# Antibody Fv substitutions against a DUF4242 domain-containing protein

The target is a DUF4242 domain-containing protein from Alphaproteobacteria: MSFRIEYLKETTCEDSVCHALVSHGKTLEAAEEEAFAGADLAKQRGATGFQIRHLNAVDKIVVIADFNVSRSG

The starting Fv, numbered sequentially along each chain: VH: QVQLVESGGGLVKPGGSLRLSCVSSGFTVSDHSMSWVRQAPGGGLEWVANIMPVDDETYYVDSVKGRFTSSRDNTKNSLFLQLNSLRAEDTGIYYCTRRKSKEDNWGQGTLVTVSS VL: DVVLTQSPLSLPVILGQPASISCRSSQSLVANYGNSALNWFQQRPGQSPRRLIYKVSNRDSGVPERFSGSGSGTDFTLEISRVEAEDVGIYYCMQTLQYPITFGQGTKVEIK

Folding the sequences together gives this model.
């Protein structure tokens, strides 16, 4: 499975992409981990979060997350 | 202060080609996702293409894949859409657009007419 | 493809009265951690489209407070609390969750 990570200046706007890459991870969980790990570099470009597209599923956005997602958890 | 101006539309026969331009000011076009959206006469809006800022990755609606190519010229702060193998159903007004939180920007559109 | 179905397609309205436009999606527009990826546009006669609402309920800068959006999942609504003459035009919903990006068919609003 292939995922595209798109770092966003504003997570309220899916077109605010300021940096993007195809994830090295083969699972959504691995792609999420990669996206958070890239946060410091992406913040230098103005990113506040990211979205992840599932490339094998019509490029559907499956995650939108702020870097400060506290999860809530 | 943000402005988008499309040009390059015209009348062309089926099978012909056109190159649309979108000249932008008030922002750096290479820093943003940019879209092309078209509108058939008397019809609705159809997204045509996106081009991404970092790697210039492009996405297209299926009906234009292999025929249309979007590109960017950073020295002119401009976006281009090359239209090849045009068909009657490609007729419409073509807009370039940028969307961001609390603001979107659209040009005035350029008319493409594909007719015998 | 995500199909967006608007209703009604033609909406005659009375100045000063409320108006409502529905948009139904063929599939859910919700992503993990995020809100629905649904937007509303207005196209006045002879003008380019203009976004009114992004992410279901957020007004763009300069959009009058009489416009509001609501809904979730597959069912969304644009409301005009008190119609003004300048609100004549065609209104479109649009989803950006997946490619291809798609619009509804449009709802033509006319003053009666």
């Amino acid at each position: 499975m292939s995922f595209r990570i798109e770092y966003l200046k504003e997570t309220t706007c899916e077109d605010s992409v300021c940096h993007a890459l195809v994830s090295h991870g083969k699972t959504l969980e691995a792609a999420e981990e990669e996206a958070f790990a890239g946060a410091d570099l992406a913040k230098q470009r103005g990113a506040t979060g990211f979205q992840i597209r599932h490339l094998n599923a019509v490029d559907k956005i499956v995650v939108i997350a702020d870097f400060n997602v506290s999860r809530s958890g | 202060q943000v402005q988008l101006v499309e040009s390059g539309g015209g009348l062309v026969k089926p099978g012909g080609s056109l190159r649309l331009s979108c000249v932008s000011s008030g922002f750096t076009v290479s820093d943003h996702s940019m879209s092309w959206v078209r509108q058939a006469p008397g019809g609705g809006l159809e997204w045509v293409a996106n081009i991404m800022p970092v790697d210039d990755e492009t996405y297209y609606v299926d009906s234009v894949k292999g025929r249309f190519t979007s590109s960017r010229d950073n020295t002119k702060n401009s976006l281009f859409l090359q239209l090849n193998s045009l068909r009657a159903e490609d007729t419409g007004i073509y807009y370039c657009t940028r969307r961001k939180s609390k603001e979107d920007n659209w040009g005035q559109g350029t008319l493409v007419t594909v007719s015998s | 493809d995500v199909v967006l179905t608007q209703s009604p397609l033609s909406l005659p309205v009375i100045l000063g009265q409320p108006a409502s436009i529905s948009c139904r999606s063929s599939q859910s527009l919700v992503a993990n951690y995020g809100n629905s990826a649904l937007n509303w546009f207005q196209q006045r006669p002879g003008q380019s489209p203009r976004r009114l609402i992004y992410k279901v309920s957020n007004r763009d800068s300069g959009v009058p407070e009489r416009f509001s959006g609501s809904g979730s999942g597959t069912d969304f609504t644009l409301e005009i609390s008190r119609v003004e003459a300048e609100d004549v035009g065609i209104y479109y919903c649009m989803q950006t969750l997946q490619y291809p990006i798609t619009f509804g068919q449009g709802t033509k609003v006319e003053i009666k």

Every structure and every verdict on binding here is computed, not measured.

## The loops facing target Glu14 and Asp15

The first candidate changes heavy-chain serine 33 to histidine and light-chain threonine 96 to lysine. Ser33 hydrogen-bonds to the backbone of target Asp15, and Thr96 to target Glu14. In simulations, this variant is predicted to bind about as favorably as the starting design, which remains the working design. The pose shifts: Lys96 forms a salt bridge with target Asp59, His33 only grazes target Glu6, and heavy-chain Arg99 loses its salt bridge to Asp15. Gains and losses seem to cancel.

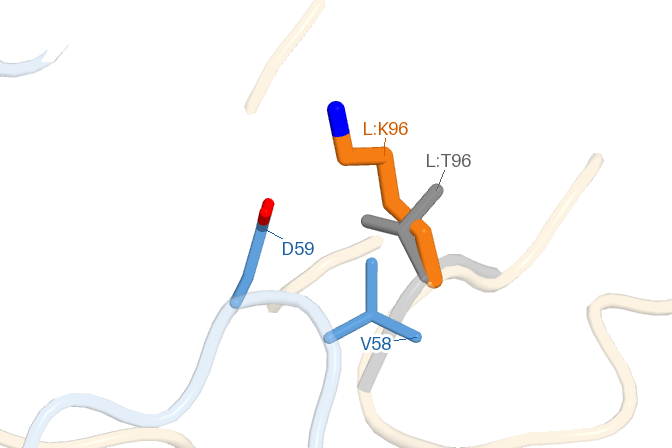
Light-chain threonine 96 to lysine near target Val58 and Asp59, old binder overlaid on the new pose, with the old side chain gray, the new orange and target residues blue. The close-ups each come from a single predicted structure, whose polar contacts are dashed; the text goes by what most predictions agree on, which may be fewer bonds.

Next comes light-chain threonine 96 to aspartate, again replacing the partner of target Glu14. Predicted affinity turns out lower, and Thr96 stays. The complex cannot be placed with confidence, so any explanation is tentative, but a carboxylate beside Glu14 would plausibly be repelled where threonine can donate a hydrogen bond.

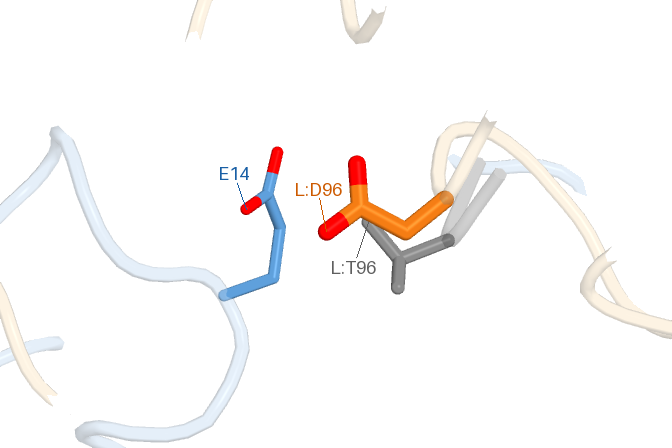
Light-chain threonine 96 to aspartate, with target Glu14.

## CDR-L1 and the target's Val62 to Ile64 strand

Light-chain alanine 31 to valine alters a residue resting against target Ile61, Val62 and Ile64. What this produces is tighter predicted binding, and Val31 enters the working design. It keeps those neighbors and also reaches Val63. A branched hydrocarbon probably covers this greasy stretch better than a methyl group can.

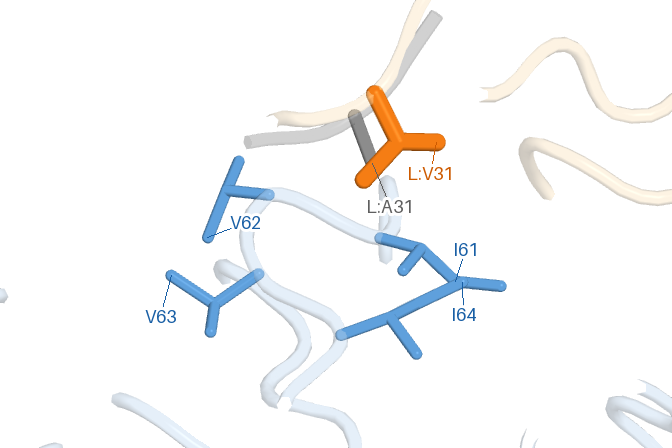
Light-chain alanine 31 to valine, with target Ile61 through Ile64.

The next candidate combines light-chain glutamine 27 to glutamate with light-chain asparagine 32 to phenylalanine. Gln27 only brushes target Lys60, while Asn32 touches target Val63 and hydrogen-bonds to the backbone of Ile64. The modelled variant binds about as well as the working design and is set aside. Glu27 finds no lasting partner. Phe32 contacts target Leu28 and Val63 and pairs backbone to backbone with Val62 and Ile64, but light-chain Val31 loses Ile61, which may offset the gain.

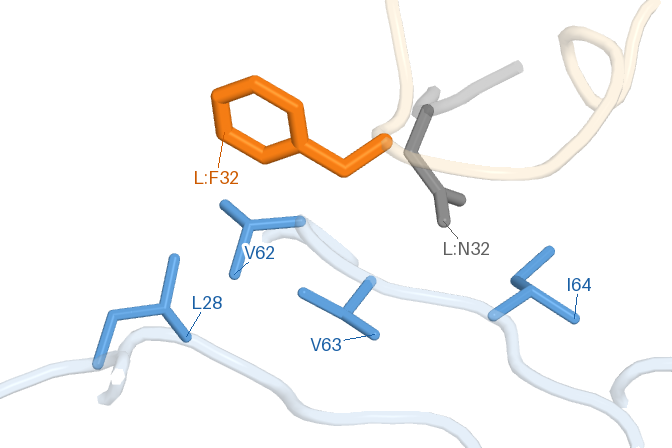
Light-chain asparagine 32 to phenylalanine, with target Leu28 and Val62 through Ile64.

Light-chain asparagine 32 to arginine is then tried with light-chain tyrosine 99 to arginine. Asn32 sits on the strand as before, and Tyr99 lies against target Arg53 and Asp59, with a backbone hydrogen bond to Val58. Computed affinity comes out higher, so both arginines are kept.

Arg32 pairs with the same backbone as Phe32 did, but adds salt bridges to target Glu29 and Glu32, and neighboring light-chain Tyr33 now hydrogen-bonds to Glu32. Light-chain Arg99 forms a salt bridge with Asp59, though it sits near the like charge of Arg53. Matching the target's acids is the likely benefit, but the credit cannot be divided between the substitutions.

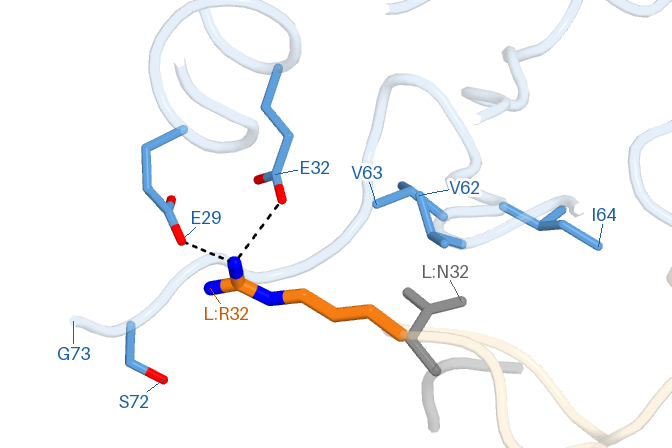
Light-chain asparagine 32 to arginine, with target Glu29, Glu32 and Val62 through Ile64.

## CDR-H2, CDR-H3 and the light-chain loops

Heavy-chain valine 54 to methionine lengthens a side chain touching target Val17 and Cys18. This leaves predicted binding essentially unaltered, and Val54 is retained. Met54 contacts Cys18, His19 and Ala20 but no longer Val17, apparently trading one patch for another.

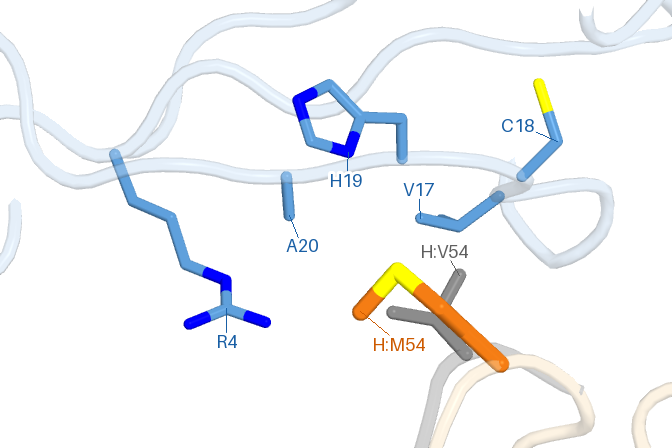
Heavy-chain valine 54 to methionine, with target Val17 through Ala20.

Now light-chain valine 31 to aspartate accompanies light-chain arginine 32 to glycine. Val31 covers target Ile61 through Ile64, and Arg32 links that strand to Glu29 and Glu32. In simulations, the variant is predicted to bind less favorably than the working design, and it is dropped. Asp31 and Gly32 hardly reach the strand, and the salt bridges and backbone pairing of position 32 are gone. A charge on a hydrophobic patch and a flexible glycine could each be costly.

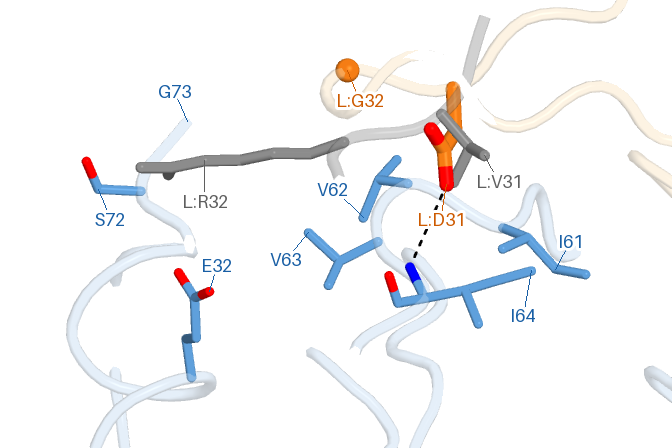
Light-chain valine 31 to aspartate and arginine 32 to glycine, with target Glu32 and Ile61 through Ile64.

Heavy-chain serine 101 to asparagine comes with light-chain leucine 97 to isoleucine. Ser101 hydrogen-bonds to target Thr12 and, through its backbone, to Glu10. Leu97 touches target Ile61 and pairs with its backbone. Predicted affinity is effectively unchanged, and neither is adopted. Both new residues preserve those interactions, with Ile97 also touching target Lys60. Backbone bonds need no particular side chain, which may explain the tolerance.

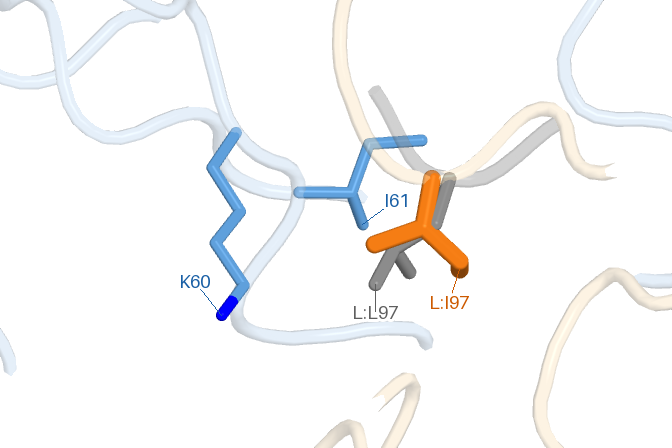
Light-chain leucine 97 to isoleucine, with target Lys60 and Ile61.

Light-chain arginine 99 to serine replaces the residue that pairs with target Asp59 and lies near Arg53. The result is weaker predicted binding, so the arginine stays. Ser99 makes just a backbone hydrogen bond to target Val58. This single substitution suggests that the salt bridge and contact with Asp59 outweigh any repulsion from Arg53.

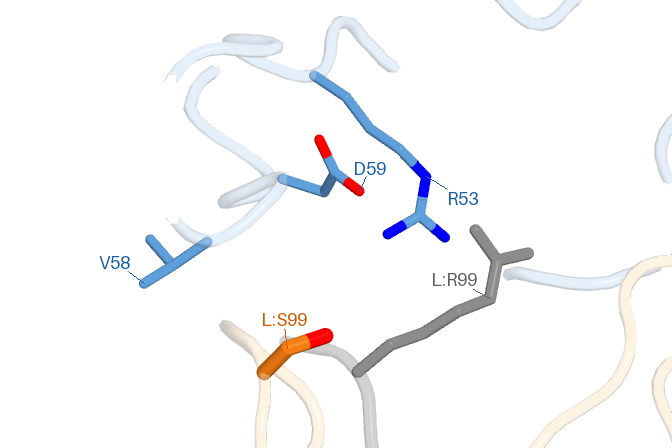
Light-chain arginine 99 to serine, with target Arg53, Val58 and Asp59.

Another candidate takes light-chain arginine 32 to asparagine and light-chain arginine 99 to lysine. The former engages target Glu29, Glu32 and the strand, the latter Asp59. This variant is predicted to bind less favorably than the working design, which keeps both arginines. Lys99 preserves the Asp59 salt bridge, whereas Asn32 gives up the glutamates, and light-chain Tyr33 loses target Glu32, Val63 and Ala65. That points toward position 32, although lysine is never tested alone.

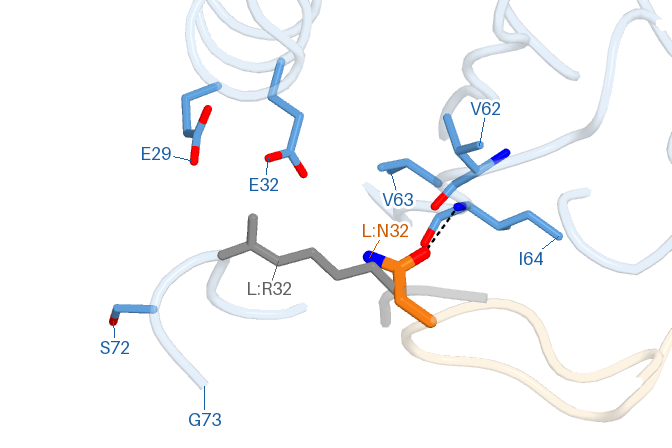
Light-chain arginine 32 to asparagine, with target Glu29, Glu32 and Val62 through Ile64.

## The surface around target Glu32 and Ala65

Heavy-chain aspartate 31 to glycine is paired with light-chain tyrosine 33 to valine. Asp31 only skims target Lys9, while Tyr33 hydrogen-bonds to target Glu32 and lies across Val63, Ala65, Val69 and Arg71. Computed affinity turns out lower, and the pair is discarded. Gly31 has no stable contact, Val33 scarcely reaches target Ile64, and light-chain Arg32 loses its backbone bond to Ile64. Removing the broad ring is the likelier cause, given how little Asp31 touches.

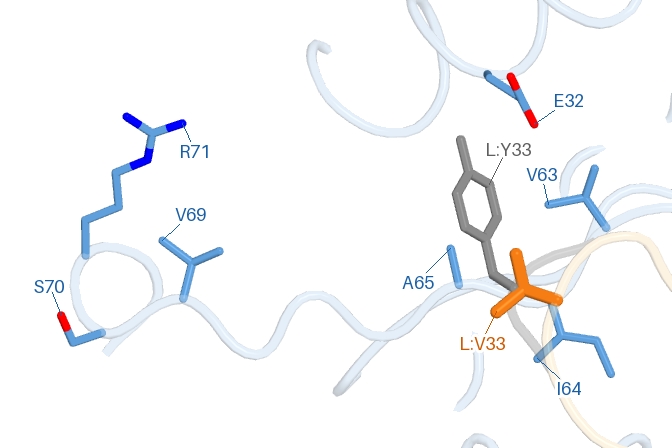
Light-chain tyrosine 33 to valine, with target Glu32, Val63 through Ala65, Val69 and Arg71.

Light-chain tyrosine 33 to arginine replaces the same ring, this time alongside heavy-chain arginine 99 to asparagine, which alters the salt-bridge partner of target Glu14 and Asp15. Together they produce weaker predicted binding, so neither is kept. Arg33 forms a salt bridge with target Glu32 and touches Ala65, but covers less than tyrosine. Asn99 only brushes target Cys13 and Asp15. Either loss could account for the decline.

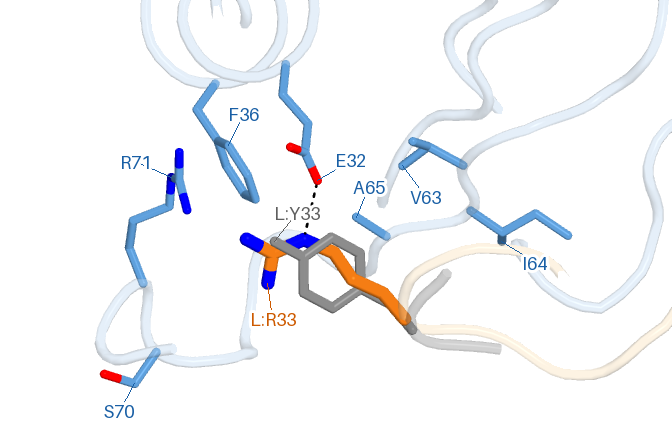
Light-chain tyrosine 33 to arginine, with target Glu32, Phe36, Val63 through Ala65 and Arg71.

## Around target Glu14 to Ala20

Heavy-chain asparagine 50 to serine changes a residue with no consistent target contact. In simulations, the variant is predicted to bind about as favorably as the working design, and Asn50 remains. Ser50 is equally uninvolved, and the nearby loss of contacts with target Val17 and Cys18 has no evident cost.

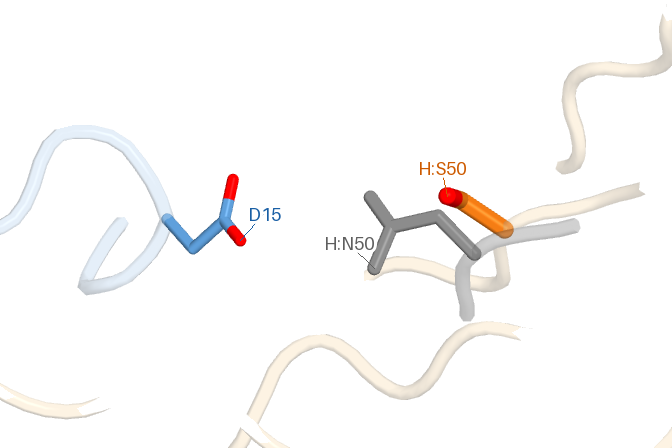
Heavy-chain asparagine 50 to serine, with target Asp15.

Light-chain alanine 37 to leucine enlarges a residue that just grazes target Glu14. Predicted affinity is higher, and Leu37 joins the working design. It sits against target Glu14, Ile61 and Ile64, probably filling space that alanine leaves open. That seems to outweigh light-chain Tyr33 losing target Arg71 and light-chain Leu97 losing its packing against Ile61.

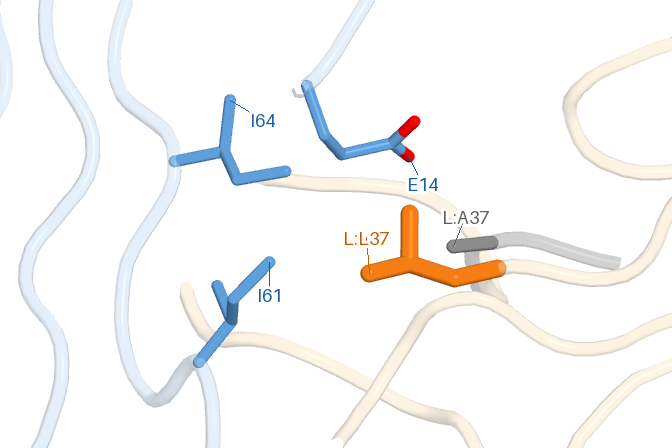
Light-chain alanine 37 to leucine, with target Glu14, Ile61 and Ile64.

Heavy-chain serine 33 to glycine is combined with heavy-chain valine 54 to isoleucine. Ser33 rests against target Asp15, and Val54 now against Val17, Cys18 and His19. The pair yields tighter predicted binding and is carried forward. Ile54 keeps the same neighbors, Gly33 hardly touches Asp15, and heavy-chain Met52 gains contact with Asp15. Glycine may make room, or isoleucine may fit more snugly, but the contacts do not settle it.

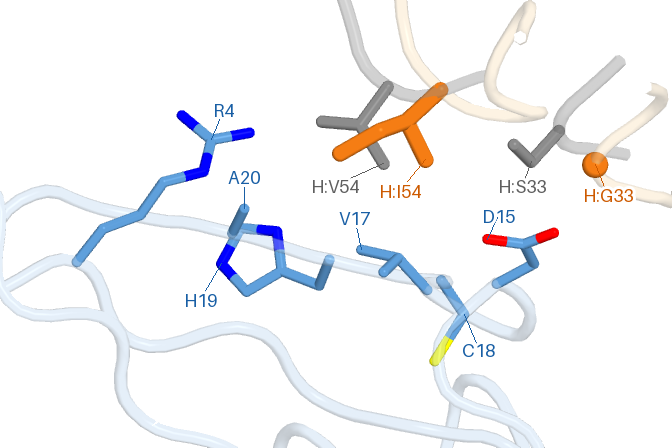
Heavy-chain serine 33 to glycine and valine 54 to isoleucine, with target Asp15 and Val17 through His19.

Heavy-chain isoleucine 54 to asparagine comes with heavy-chain lysine 100 to tyrosine. Ile54 spans target Val17 to His19, while Lys100 only skims target Glu10 and Cys13. The modelled variant binds about as well as the working design and is not adopted. Asn54 keeps Val17 and Cys18, Tyr100 stays peripheral, and heavy-chain Glu57 loses its salt bridge to target Arg4. Position 54 evidently need not be hydrophobic.

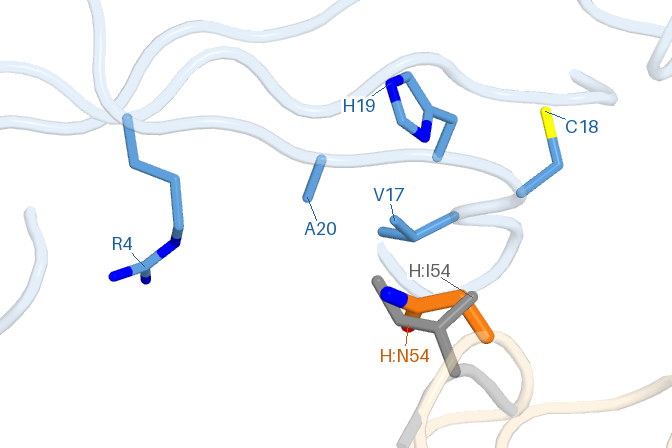
Heavy-chain isoleucine 54 to asparagine, with target Val17 through Ala20 and Arg4.

## What this target wants from a binder

The best design carries heavy-chain Gly33 and Ile54 with light-chain Val31, Arg32, Leu37 and Arg99. It is predicted to bind far better than the start, with a confidently modelled interface.

Its sequence is: VH: QVQLVESGGGLVKPGGSLRLSCVSSGFTVSDHGMSWVRQAPGGGLEWVANIMPIDDETYYVDSVKGRFTSSRDNTKNSLFLQLNSLRAEDTGIYYCTRRKSKEDNWGQGTLVTVSS VL: DVVLTQSPLSLPVILGQPASISCRSSQSLVVRYGNSLLNWFQQRPGQSPRRLIYKVSNRDSGVPERFSGSGSGTDFTLEISRVEAEDVGIYYCMQTLQRPITFGQGTKVEIK

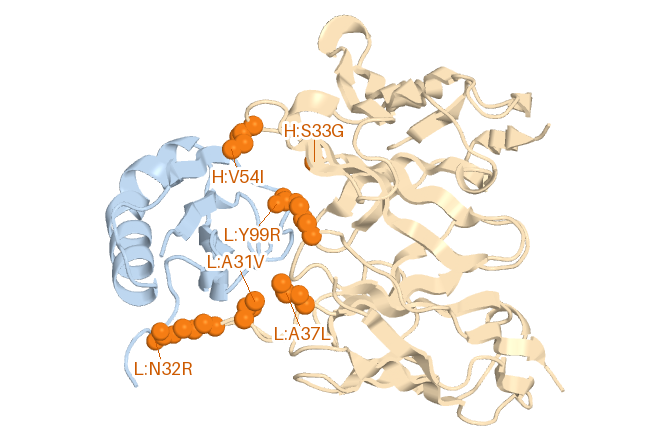
The final complex, target pale blue and binder pale orange, with side chains that differ from the start as orange spheres.

The predictions favor hydrophobic coverage of target Ile61 to Ile64, supported by the individually tested light-chain Val31 and Leu37. Beside them, they favor light-chain Arg32, which pairs with the strand's backbone and reaches target Glu32, and the broad, hydrogen-bonding ring of light-chain Tyr33. The evidence for those two comes from combined substitutions.

They also favor complementing the target's other acids, with light-chain Arg99 at Asp59, light-chain Thr96 at Glu14 and, less certainly, heavy-chain Arg99 at Glu14 and Asp15. Heavy-chain Gly33 and Ile54 help as a pair, while heavy-chain positions 50, 54, 100 and 101 and light-chain position 97 look tolerant of the changes tried.

On these predictions, avoid aspartate at light-chain 96 and serine at light-chain 99, and be wary of putting an acid at light-chain 31 or shrinking light-chain 32 or 33.